Researcher: The target is a bacterial Zn-ribbon-containing protein, possibly just one domain of it: MKTLGSFINKKTLSRGVVIDQQSVFYVFQIVIKDEYGRQGLENIVPISFRDRKIFLKTGSSFWENEILLKRKQIVAKINKEIGGEEIMDVVISQ

The starting binder is a nanobody: QVQLAETGGGLVQPGGARTLSCAASESLFRGYNTGWYRQAPGKPRELVAEISSKGRTYYGDSLKGRFTISRDNAANTVNLQMNNLAPEDTALYYCNADRLTPLGLTDYWGQGTQVTVSS

Here is the predicted structure of the unmutated complex.
Amino acid sequence: MKTLGSFINKKTLSRGVVIDQQSVFYVFQIVIKDEYGRQGLENIVPISFRDRKIFLKTGSSFWENEILLKRKQIVAKINKEIGGEEIMDVVISQ
Amino acid sequence: QVQLAETGGGLVQPGGARTLSCAASESLFRGYNTGWYRQAPGKPRELVAEISSKGRTYYGDSLKGRFTISRDNAANTVNLQMNNLAPEDTALYYCNADRLTPLGLTDYWGQGTQVTVSS
């Protein structure tokens, strides 16, 4: 994915770059797939992006624990791919 | 466009072992999950094993620890070591790679290699 940046949709506004939810979800999914493969992608699903947080649902307590264990690392990897500090946290919903 | 080529199939006696290998036409790196699936006649295709770009593995429920998937990034291959083979393992074995783009998940499949466990 050395061309990942070409798939990220950013818009320049008067005060900076704004990243849309589809681009955030795509980067999140790439990070999850790199870490956990197809099983992770199927069991860790982004449902919304607001307040600089990605809200997720998981398929089981196993996957919930995986996310909680690596939460800071996942956020850091997402921000690295985006090229900024756009994401503050990932939050498990439901 | 990733092209996948399986090798290592053939006739094997019960209790035997075999290694299947899958060579990819281009480097498989981040964003690619790879794996092995199988399909016996009249049955749906089922997961045998998969391995993420970071090396995390998952196995189908019916394998009972007899199979091991590994990834050789230098050789650009994904290998399946099969031990203690039984007639129920007779199937066409497919190599798979998948890639996620903004348009969705795309699967790439090899043509398959036949493993037949019999006399």

Where does it sit?

Modeller: On a mostly helical surface running from target Tyr26 to Leu41, with Phe7 alongside. Numbering is sequential along each chain, not an antibody scheme. All structures and outcomes here are computed predictions, with nothing measured in a lab.

Researcher: Taking the starting design as the reference, what does Lys54→Tyr/Leu100→Arg do?

Modeller: Lys54, in CDR2, touches target Asp34 and Glu35. Leu100, in CDR3, lies against target Gln29, Ile30, Lys33 and Leu41. The mutant ranks far worse, with no reliable pose. Arginine may suit that partly greasy patch poorly, but either mutation could be responsible.

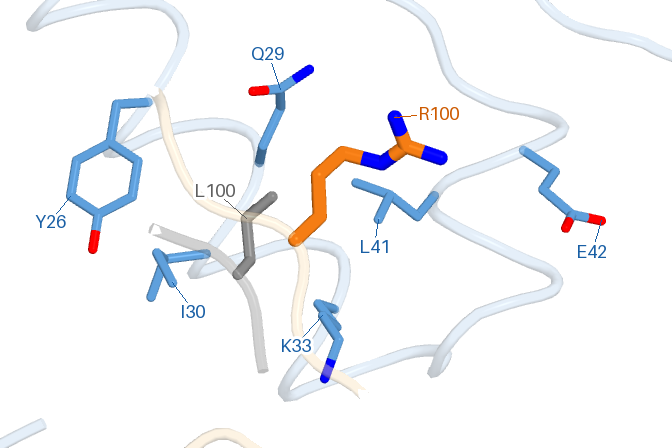
Leu100→Arg overlaid on the reference pose near target Ile30, Lys33 and Leu41, with the old side chain gray, the new orange and target residues blue. Dashes in these pictures mark polar contacts in a single prediction; only those that persist from model to model count as bonds in the text.

Researcher: And Pro102→Phe?

Modeller: This CDR3 proline rests on target Phe7 and Tyr26. The ranking hardly moves. Phenylalanine keeps only the Tyr26 contact, so its bulk seems to add little.

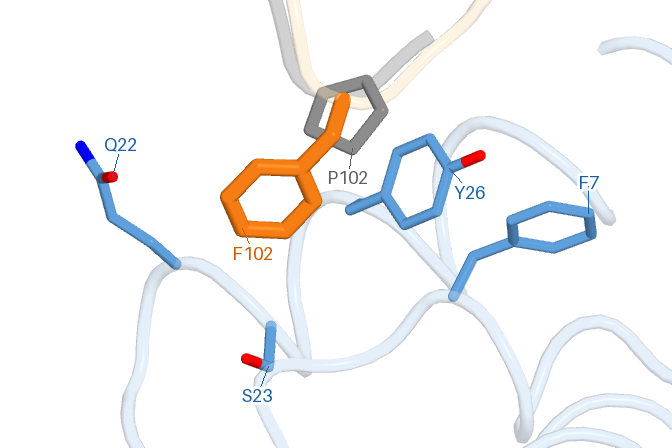
Pro102→Phe beside target Phe7 and Tyr26.

Researcher: What about Ser52→Thr in CDR2?

Modeller: Ser52 only grazes the target from Lys33 to Gly37. The mutant ranks about the same. Threonine is similarly peripheral, and nearby gains and losses may cancel: binder Lys54, for example, trades a backbone hydrogen bond with target Asp34 for a salt bridge.

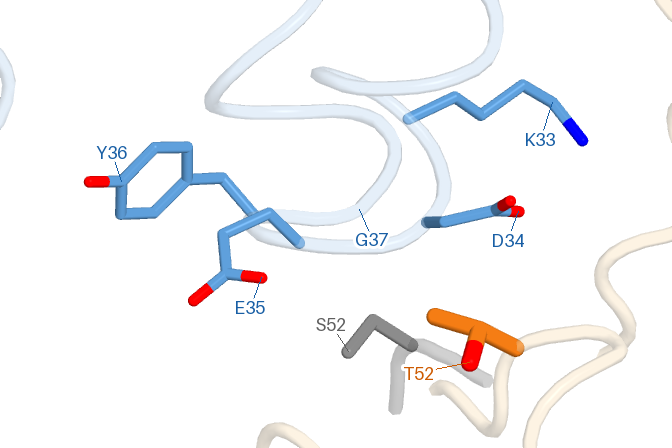
Ser52→Thr near target Lys33, Asp34 and Gly37.

Researcher: Asp98→Leu in CDR3?

Modeller: Asp98 forms salt bridges with target Lys33 and Arg38. Replacing it ranks better, and this mutant becomes the reference. The pose shifts, leucine leans on Arg38, and binder Asn33 gains hydrogen bonds to target Lys33. Arginine and lysine have long hydrocarbon stems, so a nonpolar neighbour may serve them better here than a countercharge.

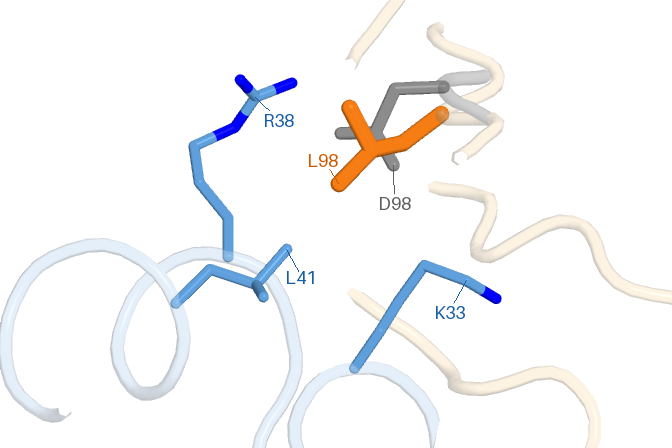
Asp98→Leu among target Lys33, Arg38 and Leu41.

Researcher: How does Glu50→Leu fare?

Modeller: Glu50, in CDR2, touches target Gly37 and Arg38 and hydrogen-bonds to the Arg38 backbone. The result ranks far worse and has no dependable placement. Leucine cannot make that bond, which probably leaves a backbone group without a partner.

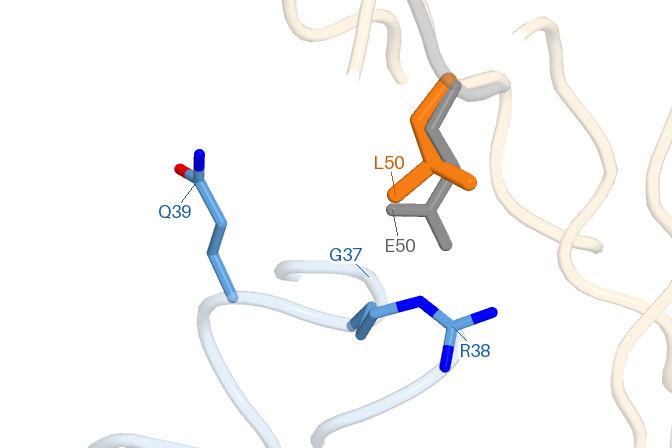
Glu50→Leu overlaid on the reference pose by target Gly37 and Arg38.

Researcher: Leu100→Pro?

Modeller: Leu100 now contacts target Tyr26, Gln29, Ile30 and Lys33. Proline ranks worse. It touches the same residues, but binder Asn33 loses its hydrogen bonds to target Lys33. The rigid ring may bend CDR3 enough to disturb its neighbours.

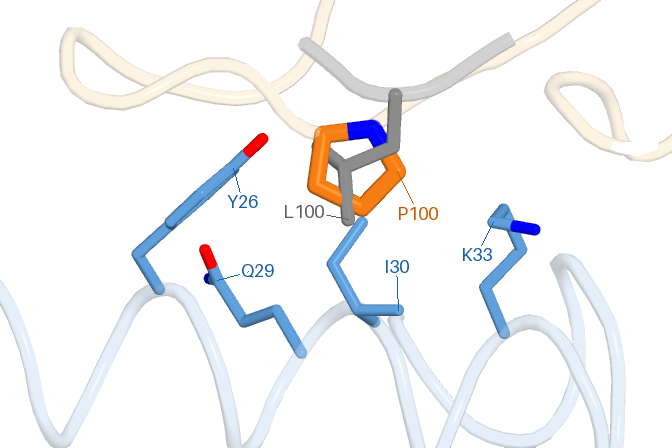
Leu100→Pro against target Tyr26, Gln29, Ile30 and Lys33.

Researcher: What does Lys54→Tyr do alone?

Modeller: Lys54 rests against target Asp34, and this mutant ranks worse too. Tyrosine keeps that contact, but hydrogen bonds from binder Gly31 to target Lys33 and binder Ser53 to Asp34 disappear. A flexible, positive side chain probably fits beside this acid better than a bulky ring.

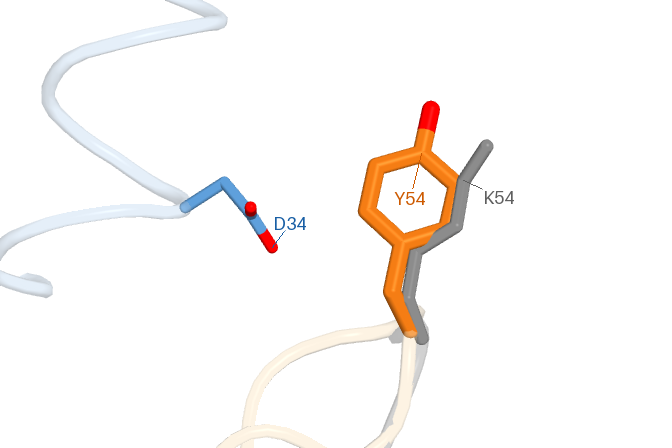
Lys54→Tyr by target Asp34, with the old binder overlaid on the new pose.

Researcher: And Ser52→Thr on the current reference?

Modeller: Ser52 now touches target Asp34 and hydrogen-bonds to its backbone. This time threonine ranks better and is carried forward. It makes the same contacts, so they don't explain the gain. The position's closer engagement in this pose may be why the mutation now matters.

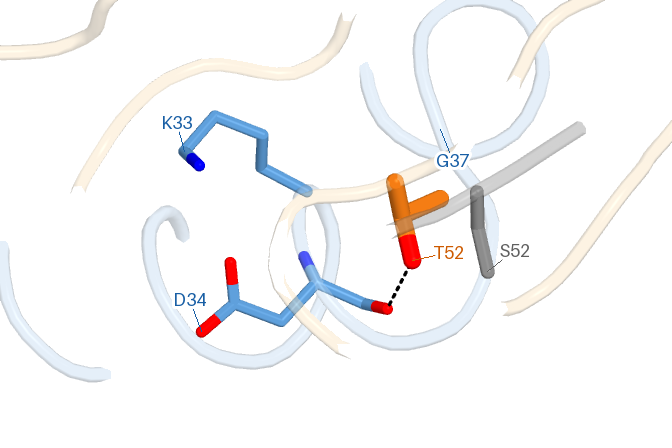
Ser52→Thr beside target Lys33, Asp34 and Gly37.

Researcher: Pro102→Val/Leu105→Glu, both in CDR3?

Modeller: Pro102 touches target Tyr26, and Leu105 touches target Leu41. Together the mutations rank far worse, and no convincing complex emerges. Placing a charge against leucine is a plausible cause, though valine could also alter the loop.

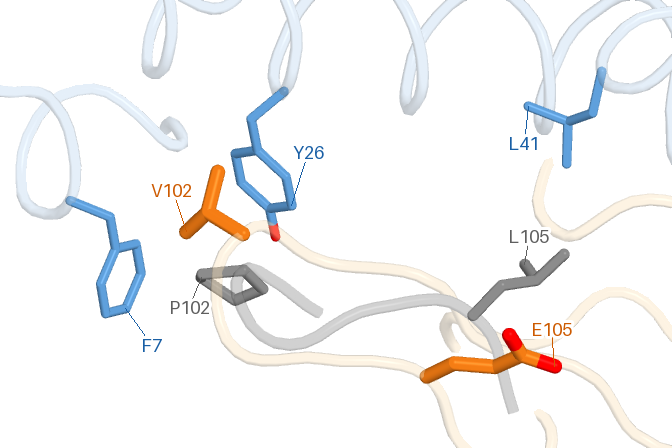
Pro102→Val/Leu105→Glu overlaid on the reference pose near target Phe7, Tyr26 and Leu41.

Researcher: What about Thr52→Ser/Leu98→Phe?

Modeller: Thr52 bonds to the target Asp34 backbone, while Leu98 leans on target Arg38. The pair ranks better, giving a new reference. Serine keeps the bond, and phenylalanine spans target Lys33, Arg38 and Leu41, although binder Leu105 loses Leu41. An aromatic face suits both positive and greasy neighbours, but the ring's contribution isn't isolated.

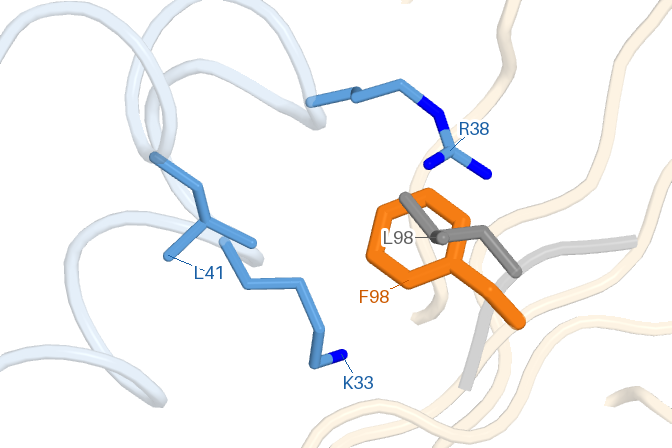
Leu98→Phe among target Lys33, Arg38 and Leu41.

Researcher: Pro102→Phe in this setting?

Modeller: Proline sits against target Tyr26. Again the ranking is essentially unchanged. Phenylalanine meets that same tyrosine and finds no additional partner.

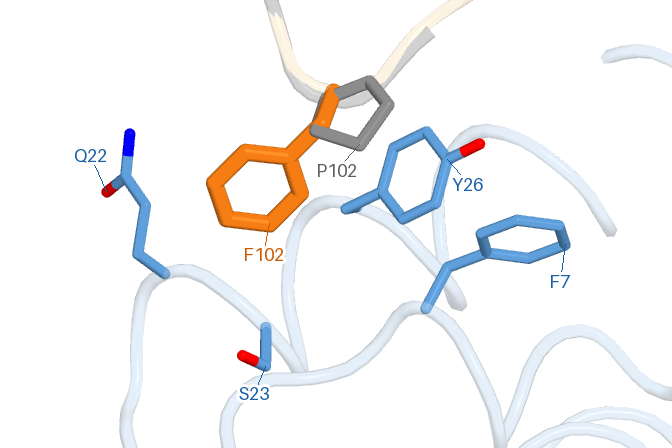
Pro102→Phe near target Phe7 and Tyr26.

Researcher: Tyr32→Phe in CDR1?

Modeller: Tyr32 has no lasting contact with the target. The mutant ranks level with the reference. Phenylalanine has none either, so the hydroxyl appears dispensable.

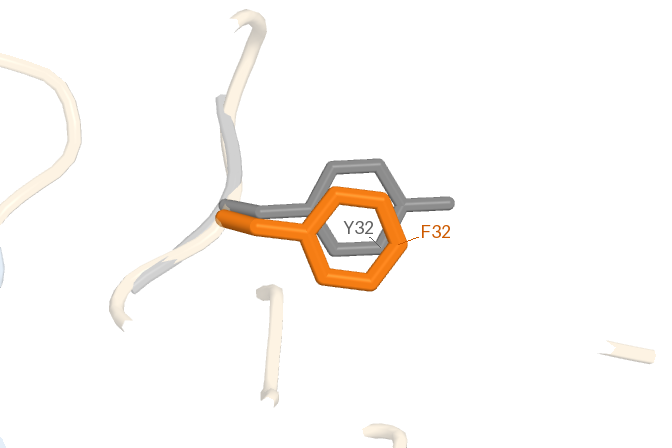
Tyr32→Phe, with no target residue close enough to draw.

Researcher: Ser52→Thr/Arg56→Pro?

Modeller: Ser52 bonds to the target Asp34 backbone. Arg56, also in CDR2, forms a salt bridge with target Glu35 but lies near target Lys70 and Lys77. This combination ranks better and takes over as the reference. Threonine retains the bond, and proline just brushes Asp34 and Glu35. Relieving repulsion from the lysines may help, but threonine helped alone earlier, so the credit is uncertain.

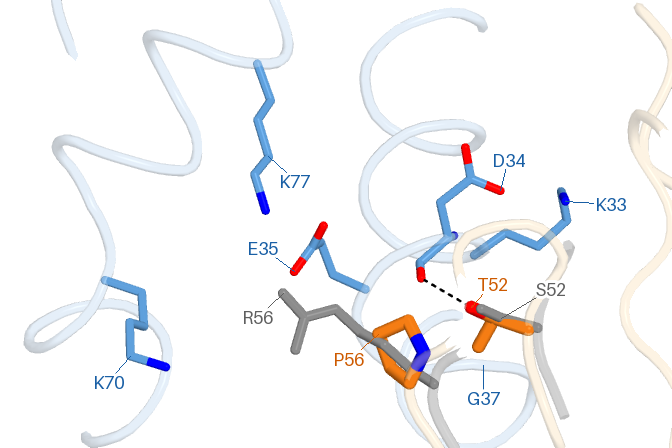
Ser52→Thr/Arg56→Pro near target Asp34, Glu35, Lys70 and Lys77.

Researcher: How about Asn33→Met/Thr52→Lys?

Modeller: Asn33, in CDR1, hydrogen-bonds to both the backbone and side chain of target Lys33, and Thr52 holds the target Asp34 backbone. The mutant ranks far worse. Lysine keeps the Asp34 bond, but methionine merely touches target Lys33 and Gly37. Hydrogen bonds from binder Gly31 to Lys33 and binder Tyr37 to target Arg38 also vanish. Either long side chain could be disrupting this polar network.

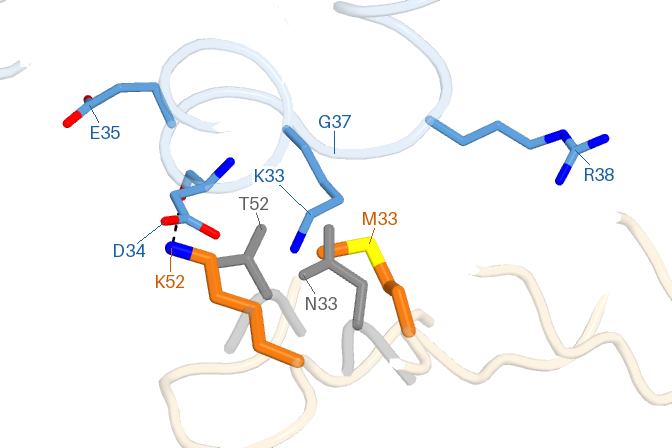
Asn33→Met/Thr52→Lys near target Lys33, Asp34 and Gly37.

Researcher: Asn33→Leu/Asp107→Asn?

Modeller: Asn33 grips target Lys33, and Asp107, in CDR3, forms a salt bridge with target Arg38. This pair ranks far worse, without a trustworthy pose. Leucine's side chain cannot hydrogen-bond and asparagine lacks the charge, so two likely anchors go at once and their effects can't be separated.

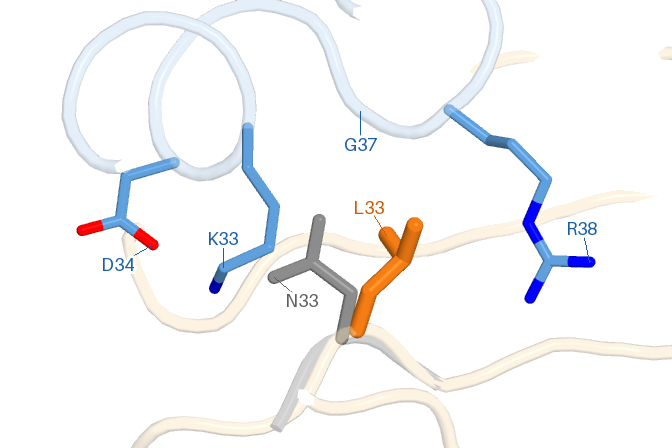
Asn33→Leu near target Lys33, Asp34 and Arg38.

Researcher: Thr52→Gln/Tyr58→Ile, both in CDR2?

Modeller: Thr52 sits against target Asp34. Tyr58 covers target Glu35 and Tyr36 and hydrogen-bonds to the Glu35 backbone. Changing both ranks far worse. Glutamine keeps the Asp34 backbone bond but not the packing, and isoleucine touches only Tyr36. Binder Gly31 and Asn33 lose their bonds to target Lys33, and new contacts elsewhere apparently don't compensate. Either mutation might unseat the loop.

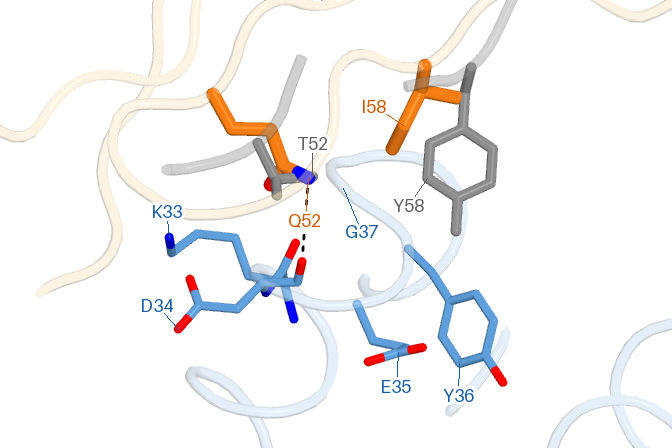
Thr52→Gln/Tyr58→Ile beside target Asp34, Glu35 and Tyr36.

Researcher: And Pro102→Tyr?

Modeller: Here Pro102 touches target Phe7 and Tyr26. There is no real change in ranking. Tyrosine swaps Phe7 for target Gln22, while binder Leu100 loses its backbone bond to Tyr26. This spot seems to tolerate aromatic rings without rewarding them.

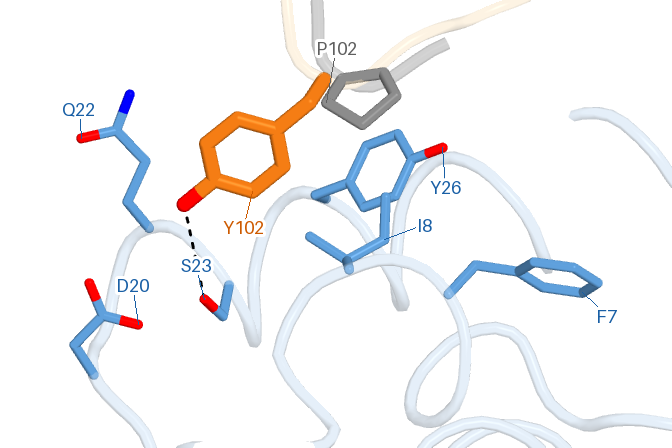
Pro102→Tyr near target Phe7, Gln22 and Tyr26.

Researcher: Which design comes out best overall?

Modeller: The one carrying Ser52→Thr/Arg56→Pro/Asp98→Phe, which ranks far better than the start and has a confidently predicted interface: QVQLAETGGGLVQPGGARTLSCAASESLFRGYNTGWYRQAPGKPRELVAEITSKGPTYYGDSLKGRFTISRDNAANTVNLQMNNLAPEDTALYYCNAFRLTPLGLTDYWGQGTQVTVSS

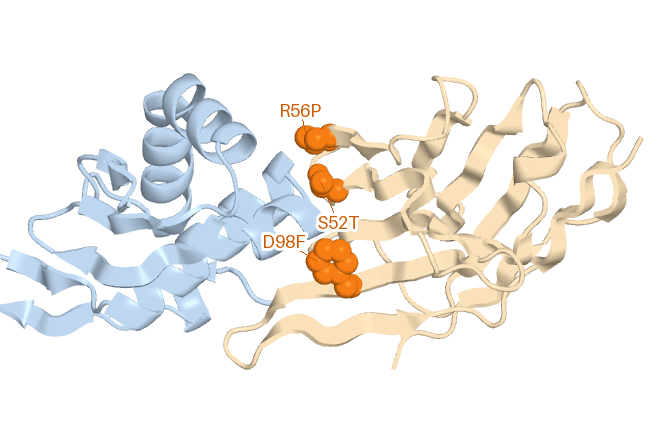
The final complex, with the target pale blue, the binder pale orange and side chains that differ from the start as orange spheres.

Researcher: So what does this target want from a binder?

Modeller: The predictions favor nonpolar packing surrounded by hydrogen bonds. Binder position 98 does best with a large hydrophobic side chain, such as phenylalanine against target Lys33, Arg38 and Leu41. Binder Leu100 covers target Ile30 and its neighbours, while proline suffices at 102.

The polar partners are binder Asn33 for target Lys33, Glu50 and Asp107 for target Arg38, and Tyr58 for the target Glu35 backbone. Binder Tyr37 and Asn96 also hydrogen-bond to Arg38. Beside target Asp34, the predictions favor a small hydroxyl residue at binder position 52 and lysine at 54. Position 56 can do without its positive charge.

Avoid leucine at binder position 50, tyrosine at 54 and proline at 100. On weaker evidence from paired mutations, also avoid greasy residues at 33, long ones at 52, charges at 100 or 105, and removing Tyr58 or Asp107.